Researcher: The target is a tRNA-specific adenosine deaminase from Methanomicrobia, possibly just one domain. The binder is a nanobody, numbered sequentially.

Target: MDRFMKSAIEEATKGLSEGGIPIGSVLVKESRIIGKGHNQRIQKSDPMAHAEIDCLRNAGRIGSYKDTVLYSTLMPCYLCAGAVVQFGIKKVVVGESRTFEGALQ

Starting nanobody: QVQLVESGGGLVQAGGSLRLSCAASGSFSSIHVMGWYRQAPGKQRELVAAIFSYGYIYYADSVKGRFTISRDNAKNTVYLQMNSLKPGDTAVYYCNLAAKARGEDEAYWGQGTQVTVSS

Backbone model:
């Protein structure tokens, strides 16, 4: 199993132990994890707190997201796909072993 | 609404086997993860096994080699085959479903089924 996807699953498991939805994401740059997150919609009572959004928030201001790869345990929703496009993230790997380039459908 | 119905729990001697089943029904459009959790008295709930929609399977270290999770996609049913049971496996086992419902990702829980392993 891809070590970055394993880390995203570990985030999903952490979210579950908190009573939340087990969805996790990691952001990778130059083979290094620079952000991690998990769905916190239940924990924070926040409809916007998707795993991918939490991950990007935790990565913070890094200059450019162009050379990053976002790993997510599930297919990003329309909201999260919008963030991916806005930030110029060109590669997303989902738990279905699919890689998307450019905008998500 | 989403409903999860567990079955298959009970009392068993150490070294024995049980098979848990959990059927999901209701208004949901896609399933992300189905899994089994357990909670022993006075302990935190722990993830035992999960099967992701894309086929990845997770097992807790304490059950690897003894428990097998499987899924019948046509029936939205997940199974947990528990072999070589130990007294330490005694817990209430909960089925869990993470799915998209009404446009949002949600988690759903069954009411739990008791598994008791006597020495």
């Amino acid at each position: 199993m891809d070590r970055f996807m394993k880390s995203a699953i570990e985030e999903a498991t952490k979210g579950l132990s908190e009573g939340g939805i087990p969805i996790g994401s990691v952001l990778v740059k130059e083979s290094r994890i620079i952000g991690k997150g998990h769905n916190q919609r239940i924990q924070k009572s926040d409809p916007m707190a998707h795993a991918e959004i939490d991950c990007l928030r935790n990565a913070g201001r890094i200059g450019s997201y162009k050379d990053t790869v976002l790993y997510s345990t599930l297919m990003p929703c329309y909201l999260c796909a919008g963030a991916v496009v806005q930030f110029g993230i060109k590669k997303v790997v989902v738990g279905e072993s699919r890689t998307f380039e450019g905008a998500l459908q | 609404q989403v409903q999860l119905v567990e079955s298959g729990g009970g009392l068993v001697q150490a070294g024995g086997s049980l098979r848990l089943s959990c059927a999901a029904s209701g208004s949901f459009s896609s399933i992300h993860v189905m899994g089994w959790y357990r909670q022993a008295p006075g302990k935190q709930r722990e993830l035992v096994a999960a099967i992701f929609s894309y086929g990845y399977i997770y097992y807790a270290d304490s059950v690897k080699g003894r428990f097998t999770i499987s899924r019948d996609n046509a029936k939205n049913t997940v199974y947990l085959q528990m072999n070589s049971l130990k007294p330490g496996d005694t817990a209430v086992y909960y089925c869990n479903l993470a799915a998209k419902a009404r446009g949002e990702d949600e988690a759903y829980w069954g009411q739990g089924t008791q598994v008791t392993v006597s020495s």

Where is the site?

Modeller: It spans target helix residues including I9, T13, L16 and R41, the loop from G19 to P22, strand residue I23 and loop residue L74. All structures and binding changes here are computed predictions, not measurements. Each design mutates the incumbent, the best nanobody so far.

Researcher: Does N to D at position 96, in CDR3, make a stronger or weaker candidate?

Modeller: Neither; it is predicted to be equivalent. N96 has no steady contact and aspartate only grazes target L16, so the incumbent stays.

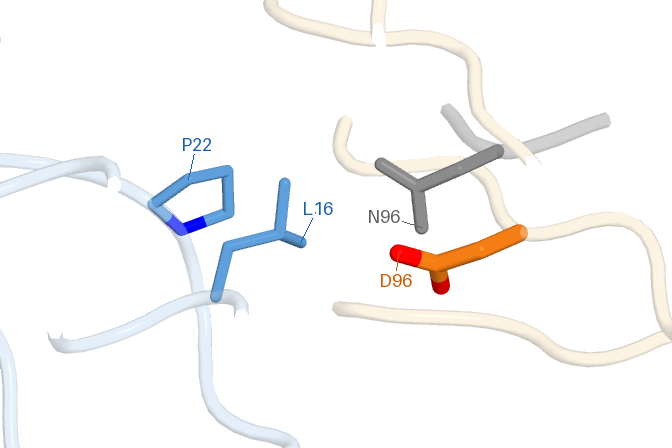
N to D at position 96 near target L16 and P22, with the old side chain gray, the new orange and the target blue. Dashes in these pictures mark polar contacts in a single prediction; the text goes by what most predictions agree on, which may be fewer bonds.

Researcher: Would I regret ordering Y to L at position 54, Y to P at 56 and E to Y at 104?

Modeller: Probably; predicted binding worsens. Originally, CDR2's Y54 skims the target, Y56 rests on target I9, and CDR3's E104 forms a salt bridge with target R41. The variant has no reliable pose, so the cause is unclear.

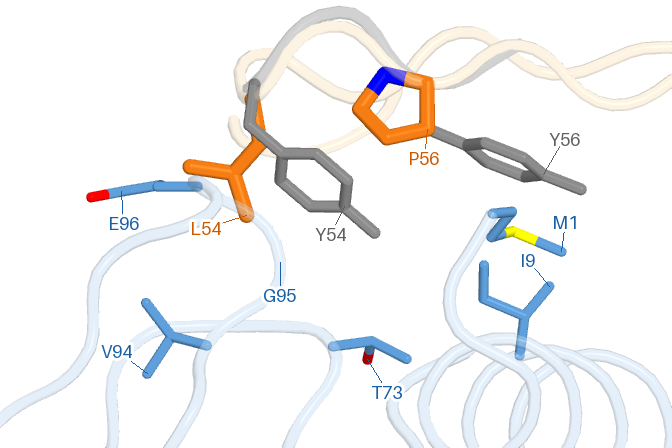
Y to L at 54 and Y to P at 56, overlaid on the incumbent's pose near target I9 and E96.

Researcher: With H to F at position 32, F to Y at 52 and Y to I at 54, would it lose grip?

Modeller: No, its modelled grip tightens, making this the incumbent. In CDR1, H32 packs only against target L74, while F32 adds I21, P22 and I23. F52 has no steady contact, but Y52 meets target I9, A12 and P22 and hydrogen-bonds to T13, including its backbone. I54 settles against target I9, while binder D105 leaves target I21. The mutations arrive together, so none gets individual credit.

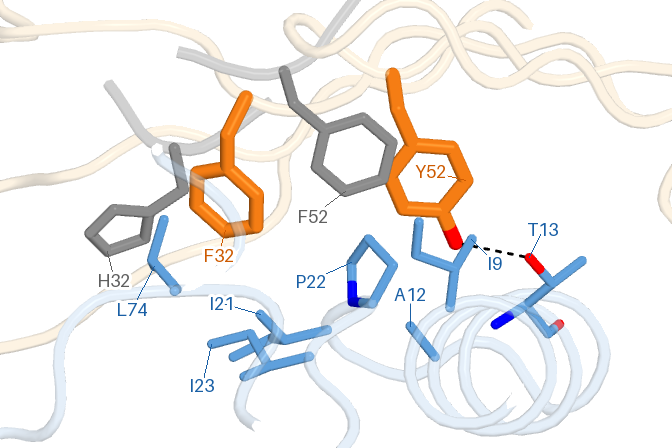
F to Y at 52 and H to F at 32, with target T13, P22 and L74.

Researcher: Is reverting F to H at position 32 a downgrade?

Modeller: Yes, a predicted downgrade. Histidine keeps target P22 and L74 but loses I21 and I23, although binder E106 gains a salt bridge to target R41. This greasy patch seems to prefer the nonpolar ring, so F32 stays.

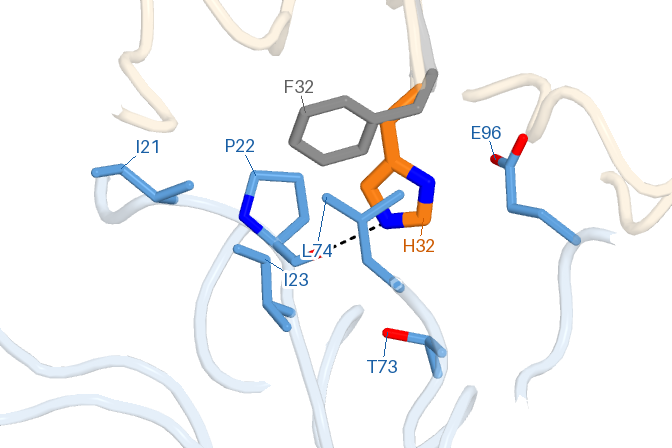
F to H at 32, beside target I21, P22, I23 and L74.

Researcher: Is K to I at position 100, in CDR3, stronger or weaker?

Modeller: Neither, by prediction. Both side chains lean on target L74, so lysine's charge looks dispensable. Binder D105 gains polar contacts with target N39 and R41, to no clear benefit. K100 remains.

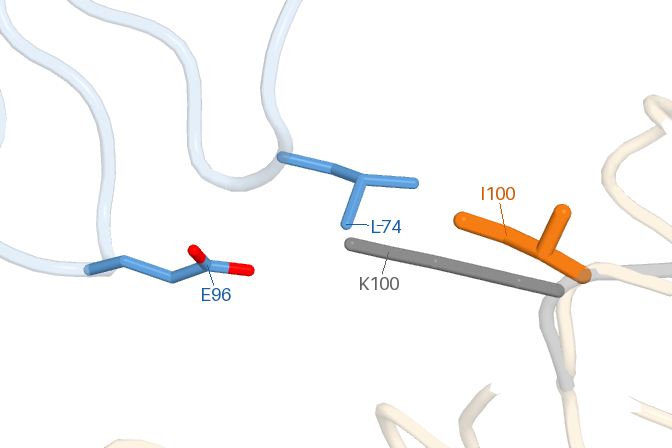
K to I at 100, near target L74 and E96.

Researcher: Would I regret N to T at position 96?

Modeller: No, predicted binding improves, and it becomes the incumbent. Both residues only brush target L16. Binder E106 gains its salt bridge to target R41, but so does the weaker H32 design, so the contacts leave the gain unexplained.

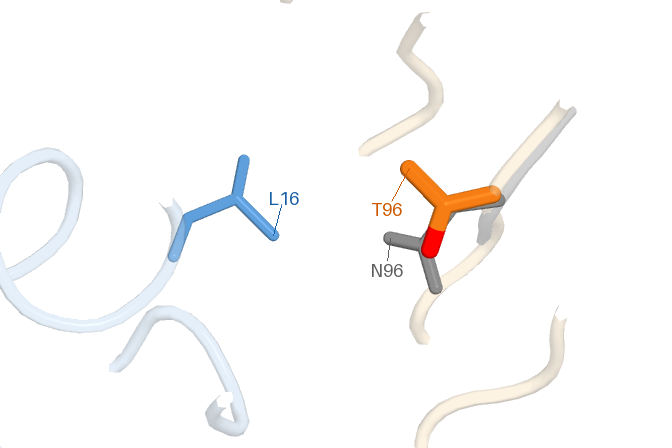
N to T at 96, beside target L16.

Researcher: Would F to Y at position 32, A to V at 50 and Y to H at 58 cost grip?

Modeller: Yes, the modelled grip loosens sharply. Y32 keeps target I23 and L74 but loses P22. In CDR2, V50 presses on target L16, which alanine only grazes, and H58 keeps tyrosine's contact with target T13. Added polarity or crowding could be responsible; we keep none of these mutations.

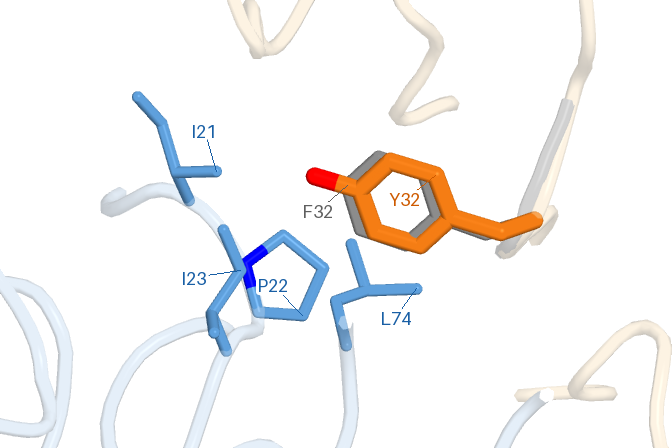
F to Y at 32, with target I21, P22, I23 and L74.

Researcher: Is E to Y at position 104, alone, a downgrade?

Modeller: No, a lateral move in the prediction. Tyrosine gives up the salt bridge to target R41 and finds no lasting contact, so that bridge seems expendable. The incumbent stands.

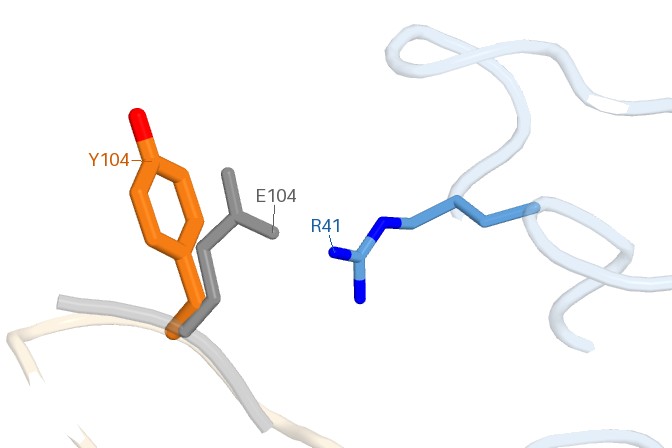
E to Y at 104, near target R41.

Researcher: Stronger or weaker with Y to I at position 56, Y to I at 58 and K to P at 100?

Modeller: Much weaker, the prediction says. In the incumbent, Y56 lies against target M1 and I9, Y58 against T13, and K100 against L74. No trustworthy pose emerges afterwards. Proline might distort CDR3, or the lost rings might matter.

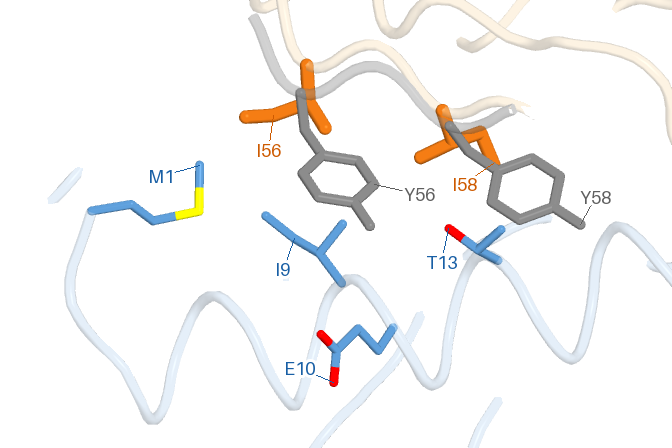
Y to I at 56 and 58, overlaid on the incumbent's pose near target I9 and T13.

Researcher: Is A to I at position 107, in CDR3, an order I'd regret?

Modeller: No, expected binding improves, giving a new incumbent. Alanine contacts target I21; isoleucine also reaches G20. Glycine leaves the backbone exposed, and a larger hydrophobic side chain plausibly covers it better.

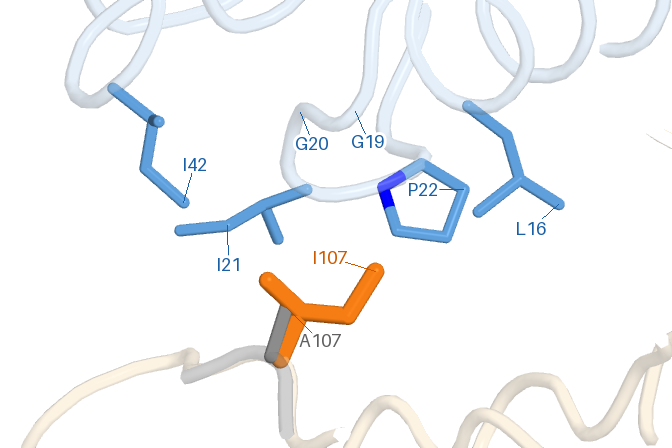
A to I at 107, against target G20 and I21.

Researcher: Would Y to G at position 56 loosen its hold?

Modeller: No, the modelled hold is about the same. Glycine gives up the packing against target I9, but binder I54 picks up target M5, T73 and G95, perhaps compensating. Y56 stays, though it looks optional.

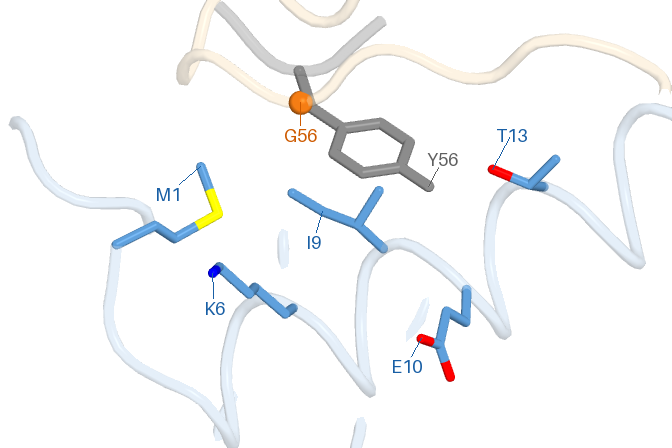
Y to G at 56, near target M1 and I9.

Researcher: Is combining Y to L at position 52, S to D at 53 and Y to F at 56 a downgrade?

Modeller: Yes, a large predicted one. L52 retains target I9 but loses A12, P22 and the hydrogen bonds to T13. D53 sits closer than serine to target E96, pairing like charges. F56 still meets target I9. I suspect the first two mutations, but neither is isolated.

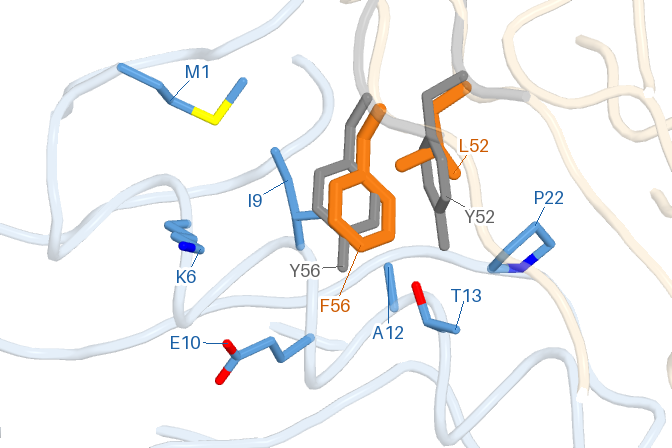
Y to L at 52 and Y to F at 56, with target I9, T13 and P22.

Researcher: Is V to A at position 33, in CDR1, stronger or weaker?

Modeller: Neither; the two are computed to be comparable. Alanine loses most of valine's contact with target P22, which apparently matters little, while binder I54 gains target M1. V33 stays.

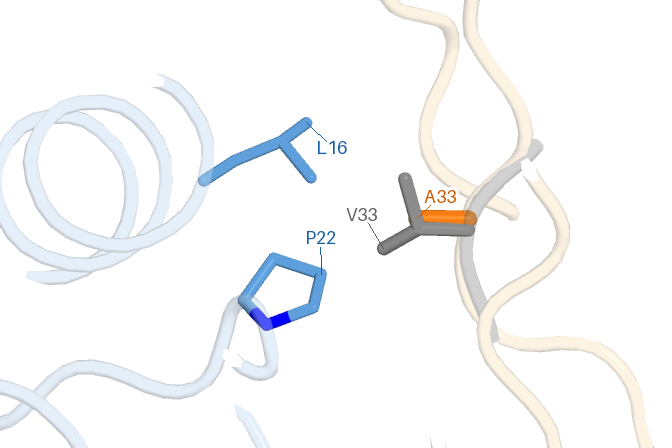
V to A at 33, near target L16 and P22.

Researcher: Would I regret Y to E at position 52?

Modeller: Probably; predicted binding gets far worse. Glutamate still hydrogen-bonds to target T13, but loses the bond to its backbone and the packing against I9, A12 and P22. Tyrosine's value seems to lie in combining a broad ring with a polar tip.

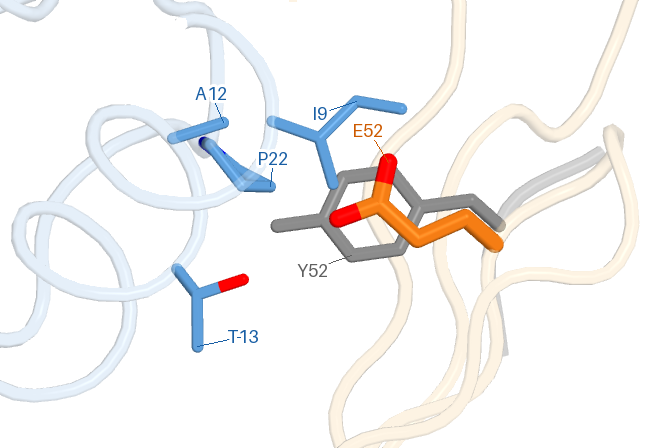
Y to E at 52, with target I9, A12, T13 and P22.

Researcher: Would A to D at position 98, in CDR3, lose grip?

Modeller: Yes, a great deal in the model. Aspartate touches target P22 as alanine does, but binder F32 loses target I21, P22 and I23. A larger, charged group beside this nonpolar patch probably dislodges the ring.

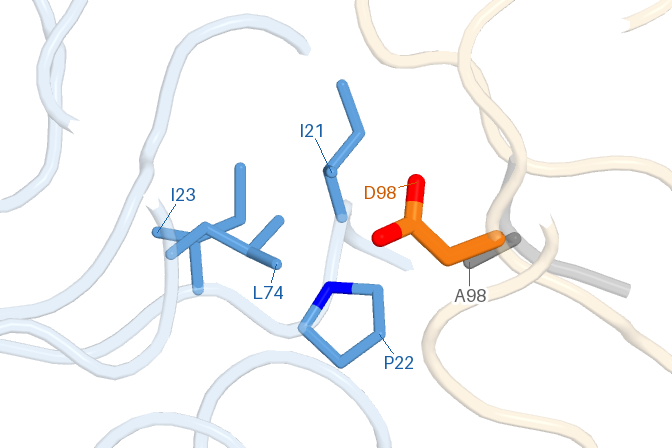
A to D at 98, near target I21, P22 and I23.

Researcher: Should D to E at position 105 count as a downgrade?

Modeller: No, it is predicted to be level. Both touch target I23 and make a backbone hydrogen bond with R41. The longer glutamate also reaches target L74, without evident gain, so D105 stays.

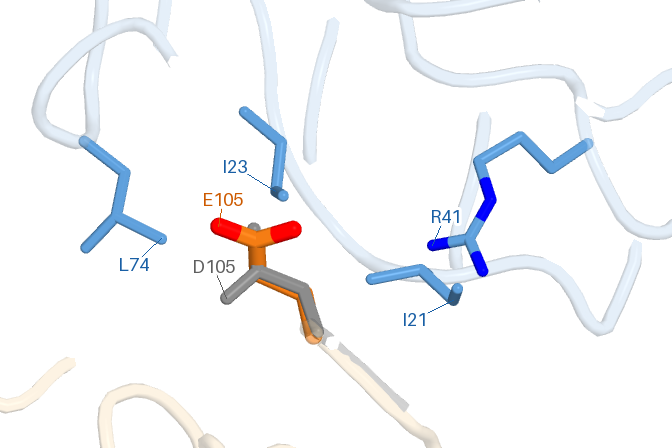
D to E at 105, with target I23, R41 and L74.

Researcher: Is F to Y at position 32, alone, stronger or weaker?

Modeller: Weaker, as predicted. Tyrosine loses target I21, and binder E106 loses its salt bridge to target R41. As with histidine, a more polar ring seems ill suited. The drop is smaller than in the earlier triple design, suggesting that V50 or H58 also hurts.

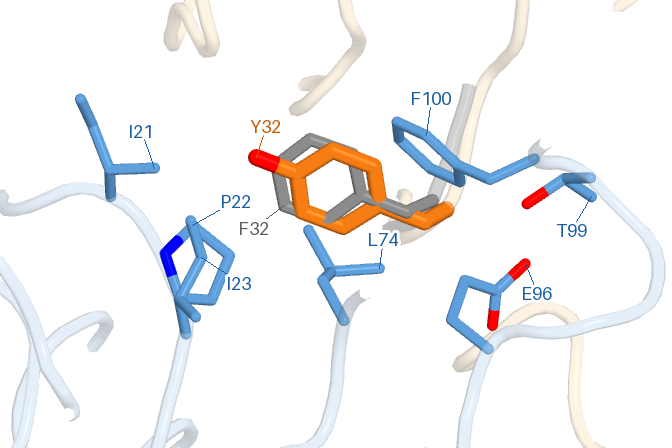
F to Y at 32, among target I21, P22, I23 and L74.

Researcher: Would I regret S to N at position 30, in CDR1?

Modeller: Not really; predicted binding is essentially unchanged. Neither residue holds a steady target contact, and the incumbent stays.

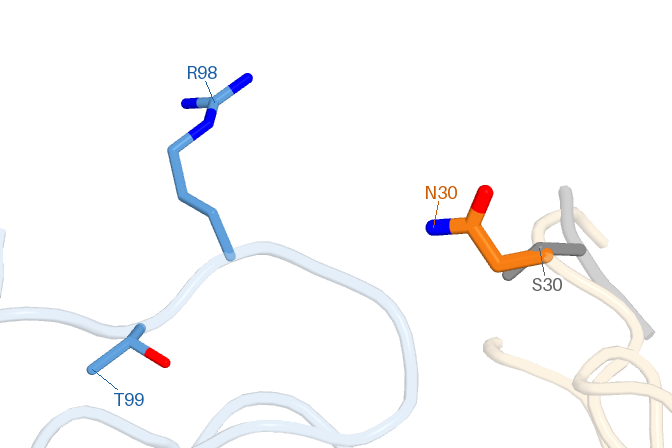
S to N at 30, with target R98 and T99.

Researcher: Would I to T at position 107 lose grip?

Modeller: Yes, its modelled grip loosens. Like alanine, the smaller, more polar threonine contacts target I21 but misses G20, supporting the idea that hydrophobic reach matters here.

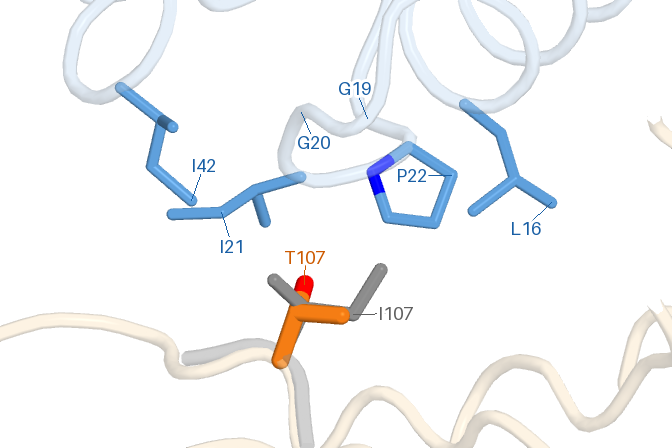
I to T at 107, beside target G20 and I21.

Researcher: Which design is best overall?

Modeller: The one carrying F32, Y52, I54, T96 and I107. It is predicted to bind far better than the start, with moderate confidence in the interface.

Its sequence: QVQLVESGGGLVQAGGSLRLSCAASGSFSSIFVMGWYRQAPGKQRELVAAIYSIGYIYYADSVKGRFTISRDNAKNTVYLQMNSLKPGDTAVYYCTLAAKARGEDEIYWGQGTQVTVSS

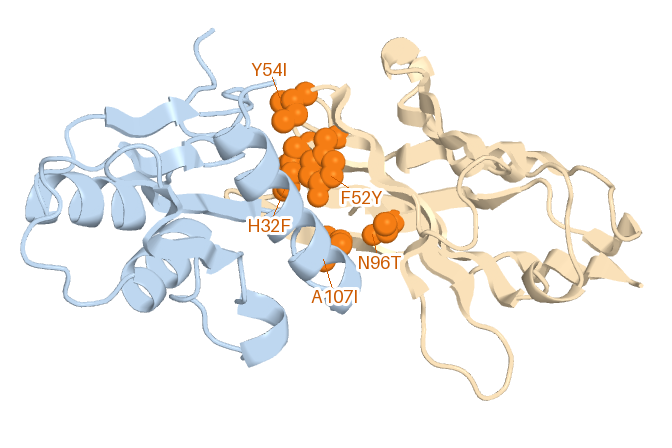
The final complex, with the target pale blue, the binder pale orange and mutated side chains as orange spheres.

Researcher: What does this target want from a binder?

Modeller: The predictions favor hydrophobic coverage of the target's G20 to I23 stretch and L74, using phenylalanine at binder position 32, isoleucine at 107 and a small, uncharged alanine at 98. They favor tyrosine at 52, spanning target I9, A12 and P22 while hydrogen-bonding to T13. Threonine at 96 helps for unclear reasons, and I54's own contribution is unresolved. Framework residues Y37 and L47 cover target L16, but are never varied. Binder positions 30, 33, 56, 100, 104 and 105 each tolerate the single mutation tried there. The predictions argue against more polar rings at 32, acids at 52 or 98, and small side chains at 107.